Student: Which surface of the target does this antibody cover? The target is a DUF6894 domain-containing protein from Rhizobiaceae.

Target sequence: MSRYYFDLRNGDGPLRDEHGIEIGTRSDIVHEVTKILVGLASDELPTTDRATISVKVRDEDGKVLSVSTLFFRHEWIDVR

Starting Fv: VH: QVQLVQSGAEVKKPGSSVKVSCKASGGTSSIKSMHWVRQAPGQGLEWMGEIFFRSGTADYNQRFKGRVTITADESTSTAYMELSSLRSEDTAVYYCAREDPNFFYLAFDIWGQGTLVTVSS VL: DIVMTQTPLSLSVTPGQPASISCRSSQSFEEPDRDNRVHWYLQKPGQSPQLLIYELSNRFSGVPDRFSGSGSGTDFTLKISRVEAEDVGVYYCMQGDLNLPTFGQGTKLEIK

Structure prediction before any mutation:
């Protein structure tokens, strides 16, 4: 078990995670990233037709382990 | 507020080594790592590596693999860069720099004053 | 490695005139957010580099509004709307990829 930090970036700009979460496996880190992305998307996507949401995972040393990005675009193609 | 102060200029012979220090002050709890960047005379900037203060773990630019050692002393907020087997091409100004903690992508908002290392016979 | 290529390498400008510096990356940035990794620094004569523009187009604290950044894909530009004597120095673009940051080779700005 180690503590990991999940920094966010969306339309409102970056937000640094100062609290972190204790996680035991790399698989559980990916699950936490997914939960964060889905949660942010549910708040943001209904109000826009384009969004980019990113999560950066840092360990206790501050080393970046991953960056995950969700991109959304909606377009009406029936022209009317 | 945060300042990075480096050790003084050095003159070295080919084949020797040099160790440059970088001490952080003024709010050092916000600094988790330190970066090293060098600049040969009349040349651009080249990233050398990064040290993480808590673990003492370093990441290196592969171009310096085997010749550079980056270390840190967390208790004094001081990072060190040692370059061995010096050649005349290693004559450069060596900078330490900190990553801005508020940016999502890596950017260096605070730089040390630089340390000139001259390698001559 | 991502190579950042700057043009021109040297620029001589009459005070009050505009200046434009280009930076091209060796890899295309296809996702919208990836271009925010591009930053610009100014190194004044005898000084350390200082952050000028971060995340493509944002002016760092204390940077005059005559400086602006833009670009997308592989092509990025720093513009100075009216060059002043204090703007002399070498300008560097940088890509801040989280595993290997790289700098352009620099553009020297001089006053005519």
């Amino acid at each position: 078990m180690s503590r990991y930090y999940f920094d966010l970036r969306n339309g409102d700009g970056p937000l640094r995670d100062e609290h972190g979460i204790e996680i035991g496996t790399r698989s559980d880190i990916v699950h936490e990233v997914t939960k964060i992305l889905v949660g942010l998307a549910s708040d943001e996507l209904p109000t826009t037709d384009r969004a980019t949401i990113s999560v950066k995972v840092r360990d206790e040393d501050g080393k970046v382990l991953s960056v995950s990005t969700l991109f959304f675009r909606h377009e009406w193609i029936d022209v009317r | 507020q945060v300042q990075l102060v480096q050790s003084g200029a050095e003159v070295k012979k080919p084949g020797s080594s040099v160790k440059v220090s970088c001490k952080a002050s003024g709010g050092t709890s916000s600094i988790k790592s330190m970066h090293w960047v060098r600049q040969a005379p009349g040349q651009g900037l080249e990233w050398m590596g990064e040290i993480f203060f808590r673990s003492g773990t370093a990441d290196y630019n592969q171009r310096f693999k085997g010749r550079v050692t980056i270390t840190a002393d967390e208790s004094t907020s001081t990072a060190y860069m040692e370059l061995s087997s010096l050649r005349s091409e290693d004559t450069a100004v060596y900078y330490c720099a900190r990553e801005d903690p508020n940016f999502f992508y890596l950017a260096f908002d605070i730089w040390g004053q630089g340390t000139l290392v001259t390698v001559s016979s | 490695d991502i190579v950042m290529t700057q043009t021109p390498l040297s620029l001589s400008v009459t005070p009050g005139q505009p200046a434009s510096i280009s930076c091209r990356s060796s890899q295309s940035f296809e996702e919208p957010d990836r271009d925010n990794r591009v930053h610009w620094y100014l190194q004044k004569p005898g000084q350390s580099p200082q952050l000028l523009i971060y995340e493509l187009s944002n002016r760092f604290s204390g940077v005059p509004d005559r400086f602006s950044g833009s670009g997308s894909g592989t092509d990025f530009t720093l513009k100075i709307s009216r060059v002043e004597a204090e703007d002399v120095g070498v300008y560097y673009c940088m890509q801040g990829d989280l595993n290997l940051p790289t700098f352009g080779q620099g553009t020297k700005l001089e006053i005519k």

Tutor: It covers a face of beta strands and adjoining loops, where valines lie among charged side chains. The structures and outcomes here are a model's predictions, plausible but unconfirmed by experiment. Binder residues are marked HC (heavy chain) or LC (light chain) and numbered sequentially along each chain; unmarked residues are the target's.

Student: What does L to F at position 98 of LC do?

Tutor: This CDR-L3 leucine rests against target K56, V64 and V67. The variant is expected to be a stronger binder and becomes the running best. Phenylalanine meets the same residues, probably covering them more fully, and HC F104 now reaches V55.

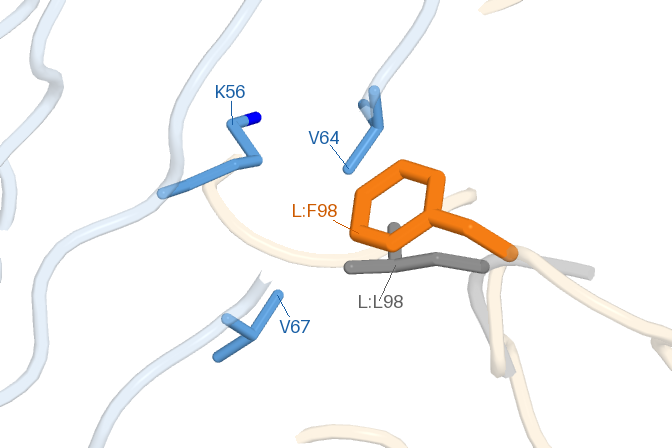
L to F at LC position 98, with the old side chain gray, the new one orange, and target K56, V64 and V67 blue. Here and below, any dashes link polar atoms that lie close in one sampled model; some don't hold up in repeat predictions, and the text doesn't count them.

Student: And P to G at position 32 of LC?

Tutor: The proline, in CDR-L1, leans on F71. Predicted binding is about the same, so proline stays. Glycine only grazes T52 and F71, suggesting that the proline contact adds little.

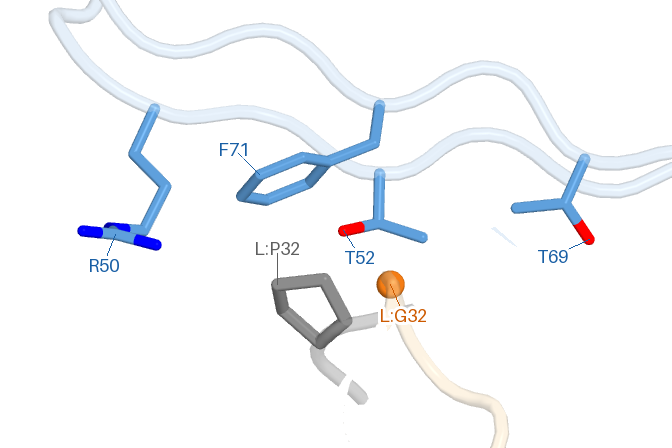
P to G at LC position 32, with target R50, T52, T69 and F71.

Student: What about F to S at position 52 of HC?

Tutor: This CDR-H2 ring lies over the loop of D61, G62 and K63. Binding is expected to be similar, and the running best stands. Serine hydrogen-bonds to the D12 backbone and touches G13 and P14, but the antibody docks differently, so the ring may still matter in the original arrangement.

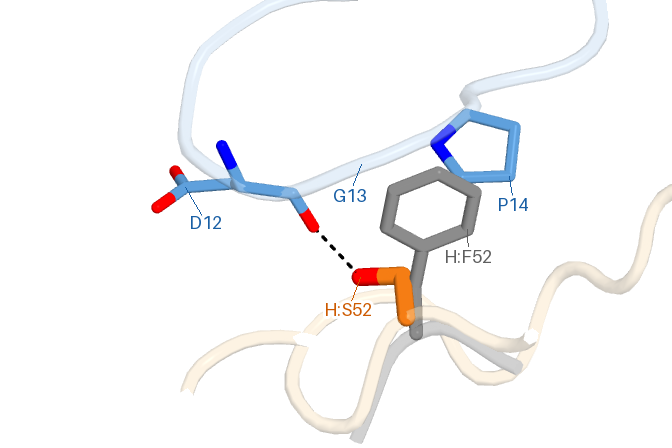
F to S at HC position 52, the old binder overlaid on the new pose, with target D12, G13 and P14.

Student: How does S to T at position 55 of HC fare?

Tutor: Serine, also in CDR-H2, hydrogen-bonds to D61. A much weaker binder is expected, with no reliable placement on the target. Threonine keeps the hydroxyl, so its extra methyl may be hard to accommodate.

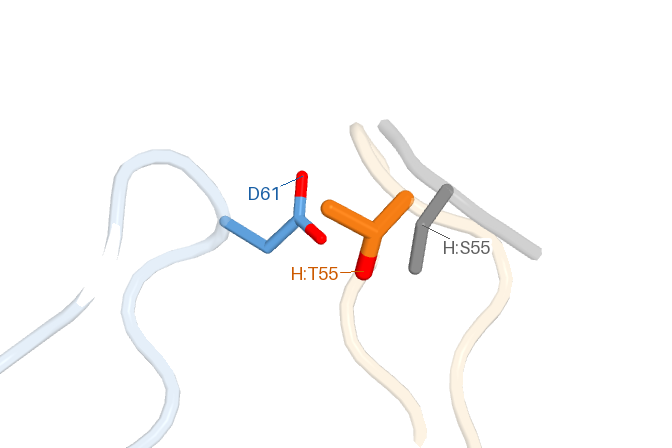
S to T at HC position 55, overlaid on the earlier pose, with target D61.

Student: The next step is Y to N at position 105 of HC.

Tutor: This CDR-H3 tyrosine just brushes V67. The variant is expected to be a far weaker binder, and its docking is uncertain. So slight a contact hardly explains that; perhaps the ring supports the loop's shape.

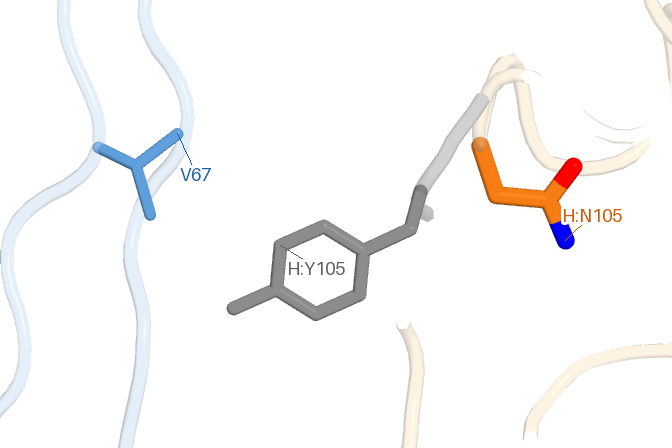
Y to N at HC position 105, overlaid on the earlier pose, with target V67.

Student: And E to Q at position 31 of LC?

Tutor: The glutamate, in CDR-L1, makes no consistent contact with the target. Glutamine is expected to give a much weaker binder. No convincing complex forms in the model, and the contacts don't say why.

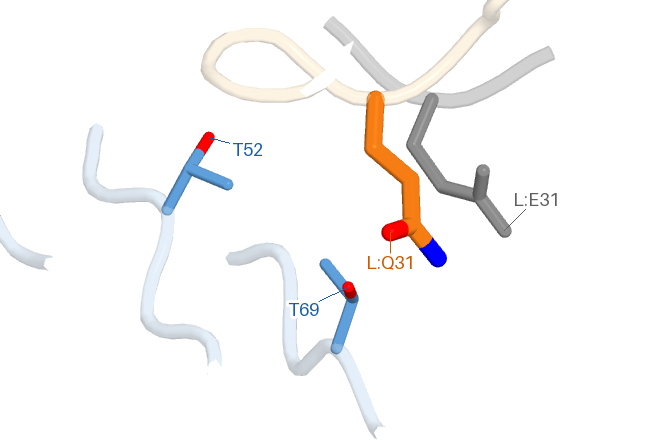
E to Q at LC position 31, overlaid on the earlier pose, with target T52 and T69.

Student: What happens with F to Y at position 104 of HC?

Tutor: This CDR-H3 residue nestles among D7, L8, R9, S54, V55, K56 and V67, with a backbone hydrogen bond to K56. The prediction is a far weaker binder with no settled position. The added hydroxyl may crowd a snug site or be buried without a partner.

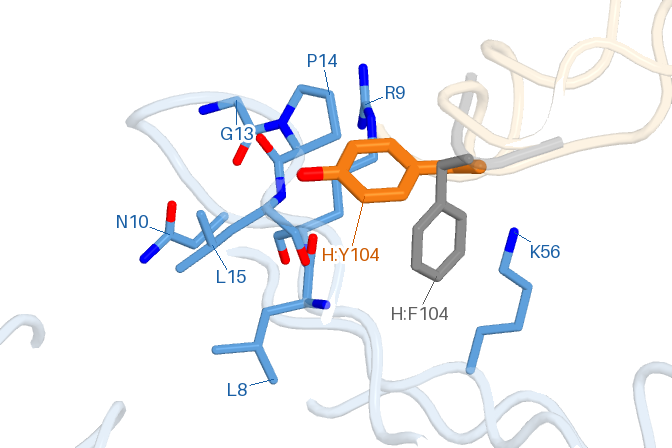
F to Y at HC position 104, overlaid on the earlier pose, with target residues including L8, R9 and K56.

Student: And F to V at position 104 of HC?

Tutor: That replaces the same ring lying across the strands. Again a much weaker binder is expected, and no dependable pose emerges. Valine is probably too short to span the site.

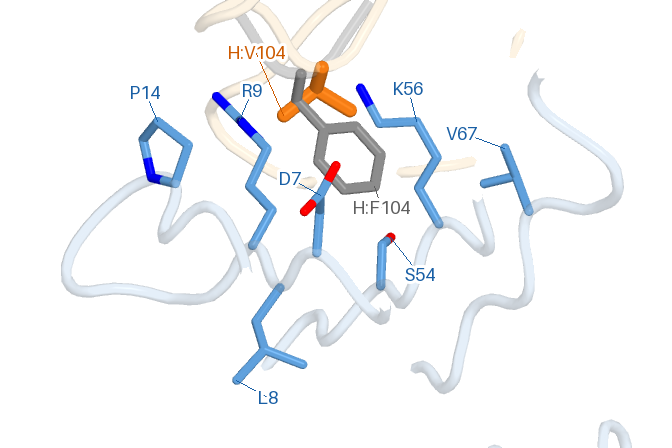
F to V at HC position 104, overlaid on the earlier pose, with target residues including S54, K56 and V67.

Student: How about F to V at position 98 of LC?

Tutor: The phenylalanine covers K56, V64 and V67. With valine, the design is expected to be a weaker binder. Only V64 remains in contact, which suggests that reach matters.

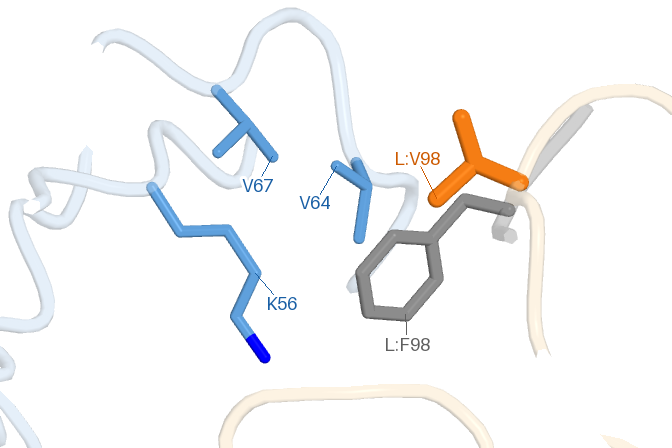
F to V at LC position 98, with target K56, V64 and V67.

Student: What of F to I at position 104 of HC?

Tutor: The ring there bridges the strands carrying R9 and K56. Isoleucine is expected to make a far weaker binder, one the model cannot place with confidence. Hydrophobicity alone seems insufficient; the site apparently prefers a flat, unsubstituted ring.

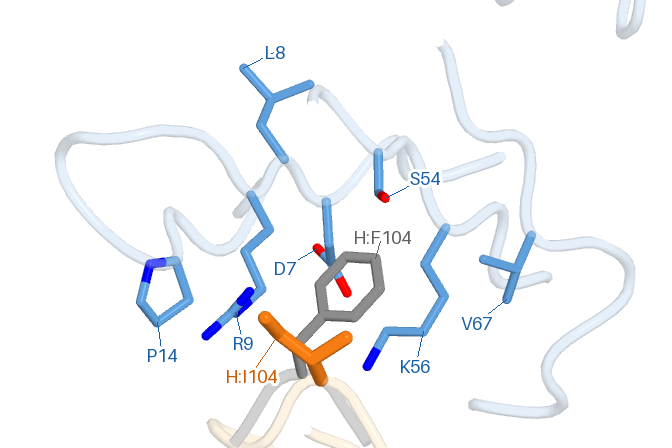
F to I at HC position 104, overlaid on the earlier pose, with target residues including R9, K56 and V67.

Student: And D to W at position 59 of HC?

Tutor: This CDR-H2 aspartate forms a salt bridge with K63. Expected binding hardly moves, so aspartate is retained. Tryptophan lies against K63, and HC F103 gains a backbone hydrogen bond to K56; these may offset the lost charge pair.

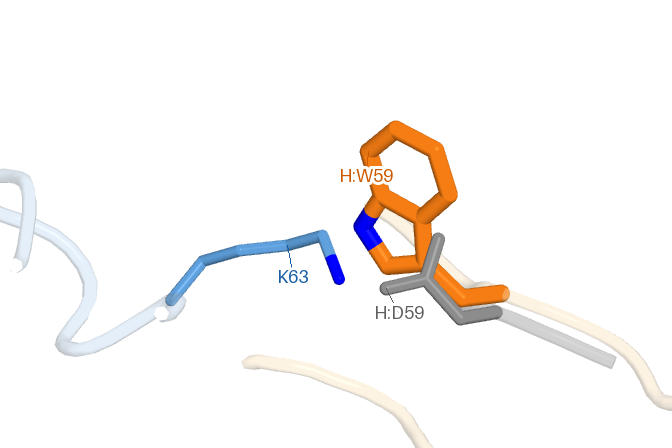
D to W at HC position 59, with target K63.

Student: What comes of Y to W at position 105 of HC?

Tutor: Tyrosine only skims V67. This variant is expected to be a stronger binder and takes over as the running best. The larger ring settles against V67, plausibly burying more nonpolar surface. HC F103 gains a backbone hydrogen bond to K56, while HC F104 loses touch with D7, and LC F98 with V67.

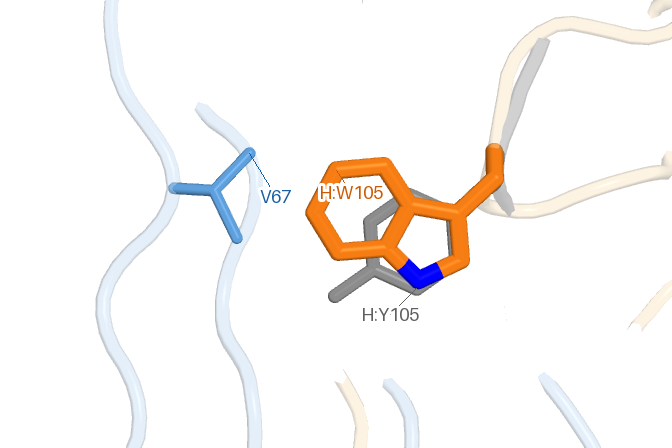
Y to W at HC position 105, with target V67.

Student: Then F to I at position 103 of HC?

Tutor: This CDR-H3 residue makes that backbone bond to K56. A stronger binder is expected, and the change is carried forward. Isoleucine scarcely meets K56, while LC E55 now presses against its salt-bridge partner, R9. The benefit may be indirect, through how the loop sits.

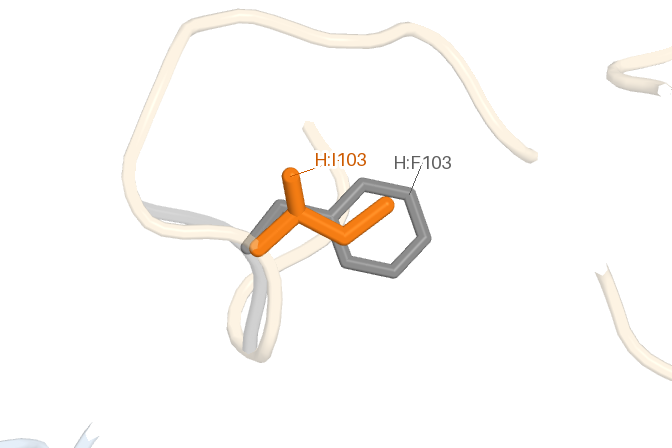
F to I at HC position 103, with no target residue near enough to draw.

Student: What about S to M at position 55 of HC?

Tutor: Serine still hydrogen-bonds to D61. The methionine variant is expected to be a much weaker binder and has no trustworthy pose. Together with threonine, it suggests that this spot needs a very small polar side chain.

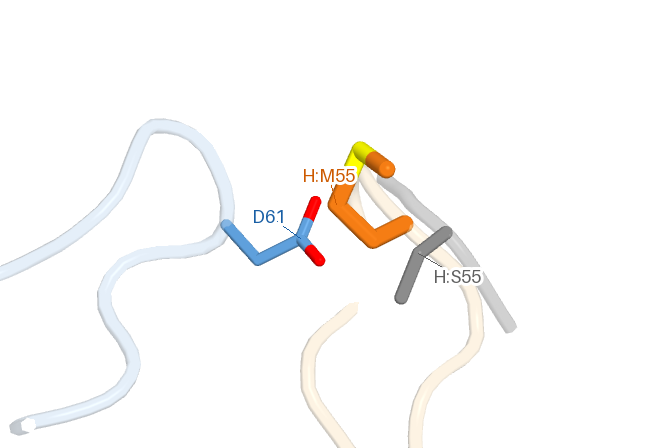
S to M at HC position 55, overlaid on the earlier pose, with target D61.

Student: And F to M at position 98 of LC?

Tutor: In the running best, the ring touches K56, V64 and, once more, V67. The model predicts a far weaker binder. Methionine keeps K56 and V64 but misses V67. HC S55 still touches D61 but loses its hydrogen bond, and HC R54 stops resting on E60, so the ring may help seat the wider interface.

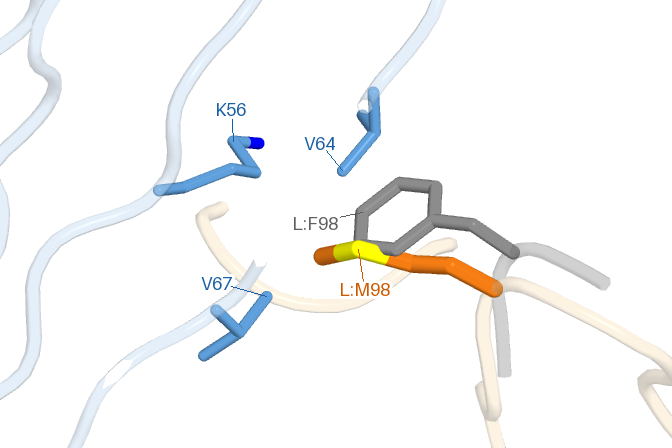
F to M at LC position 98, with target K56, V64 and V67.

Student: How does P to M at position 32 of LC turn out?

Tutor: Proline sits against F71. The variant is expected to be neither stronger nor weaker, and is not kept. Methionine only brushes R50 and T52, consistent with a tolerant position at the rim.

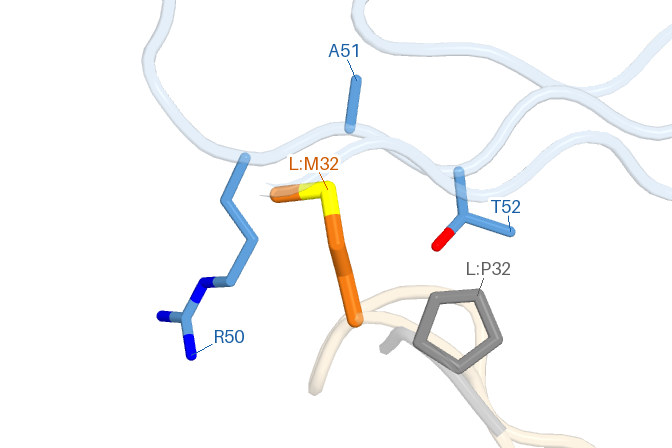
P to M at LC position 32, the old binder overlaid on the new pose, with target R50, A51 and T52.

Student: And N to Q at position 36 of LC?

Tutor: This CDR-L1 asparagine touches R9. Predicted binding stays level, leaving the running best as it is. Glutamine keeps the contact and adds a hydrogen bond to R9, which may merely replace one with water.

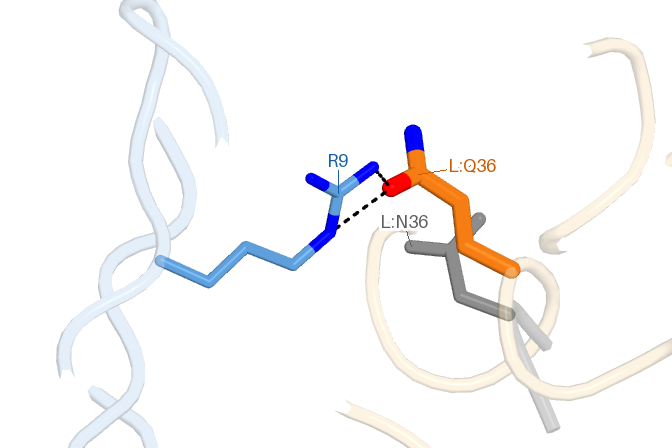
N to Q at LC position 36, with target R9.

Student: What does F to I at position 98 of LC do?

Tutor: Phenylalanine spans K56, V64 and V67. This step is expected to yield a much weaker binder. Like valine, isoleucine reaches only V64, probably because a branched side chain cannot cover the patch as a ring does.

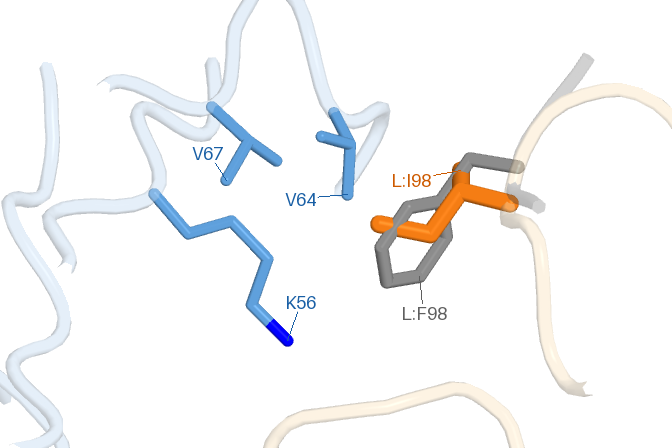
F to I at LC position 98, with target K56, V64 and V67.

Student: Which design ranks highest overall?

Tutor: The one combining LC F98, HC W105 and HC I103. It is expected to be a far stronger binder than the start, though its modelled interface is only moderately certain.

Final Fv: VH: QVQLVQSGAEVKKPGSSVKVSCKASGGTSSIKSMHWVRQAPGQGLEWMGEIFFRSGTADYNQRFKGRVTITADESTSTAYMELSSLRSEDTAVYYCAREDPNIFWLAFDIWGQGTLVTVSS VL: DIVMTQTPLSLSVTPGQPASISCRSSQSFEEPDRDNRVHWYLQKPGQSPQLLIYELSNRFSGVPDRFSGSGSGTDFTLKISRVEAEDVGVYYCMQGDFNLPTFGQGTKLEIK

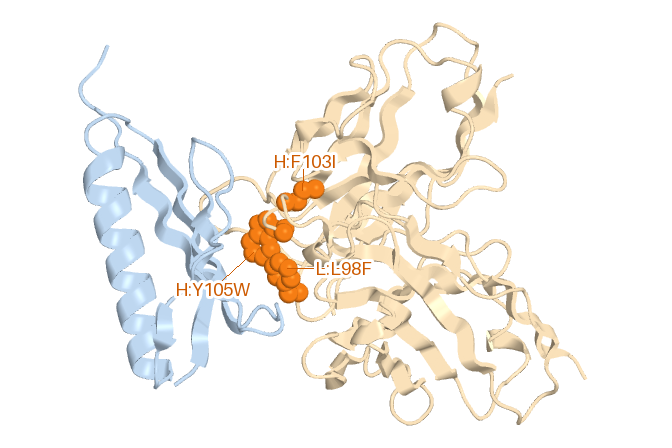
The final complex, with the target pale blue, the binder pale orange, and side chains that differ from the start as orange spheres.

Student: So what does this target want from a binder?

Tutor: The predictions favor aromatic rings on and beside the strands: HC F104 between R9 and K56, LC F98 over K56, V64 and V67, and HC W105 against V67. Next to them, at HC position 103, isoleucine is preferred to phenylalanine.

Polar partners surround that core. The small HC S55 hydrogen-bonds to D61, and salt bridges join HC R54 to E60 and D61, and LC E55 to R9, although no step tests those bridges on their own. HC position 59 and LC positions 32 and 36 tolerate the changes tried.

The predictions argue against aliphatic side chains at LC position 98 or HC position 104, tyrosine at HC position 104, asparagine at HC position 105, extra bulk at HC position 55, and glutamine in place of LC E31.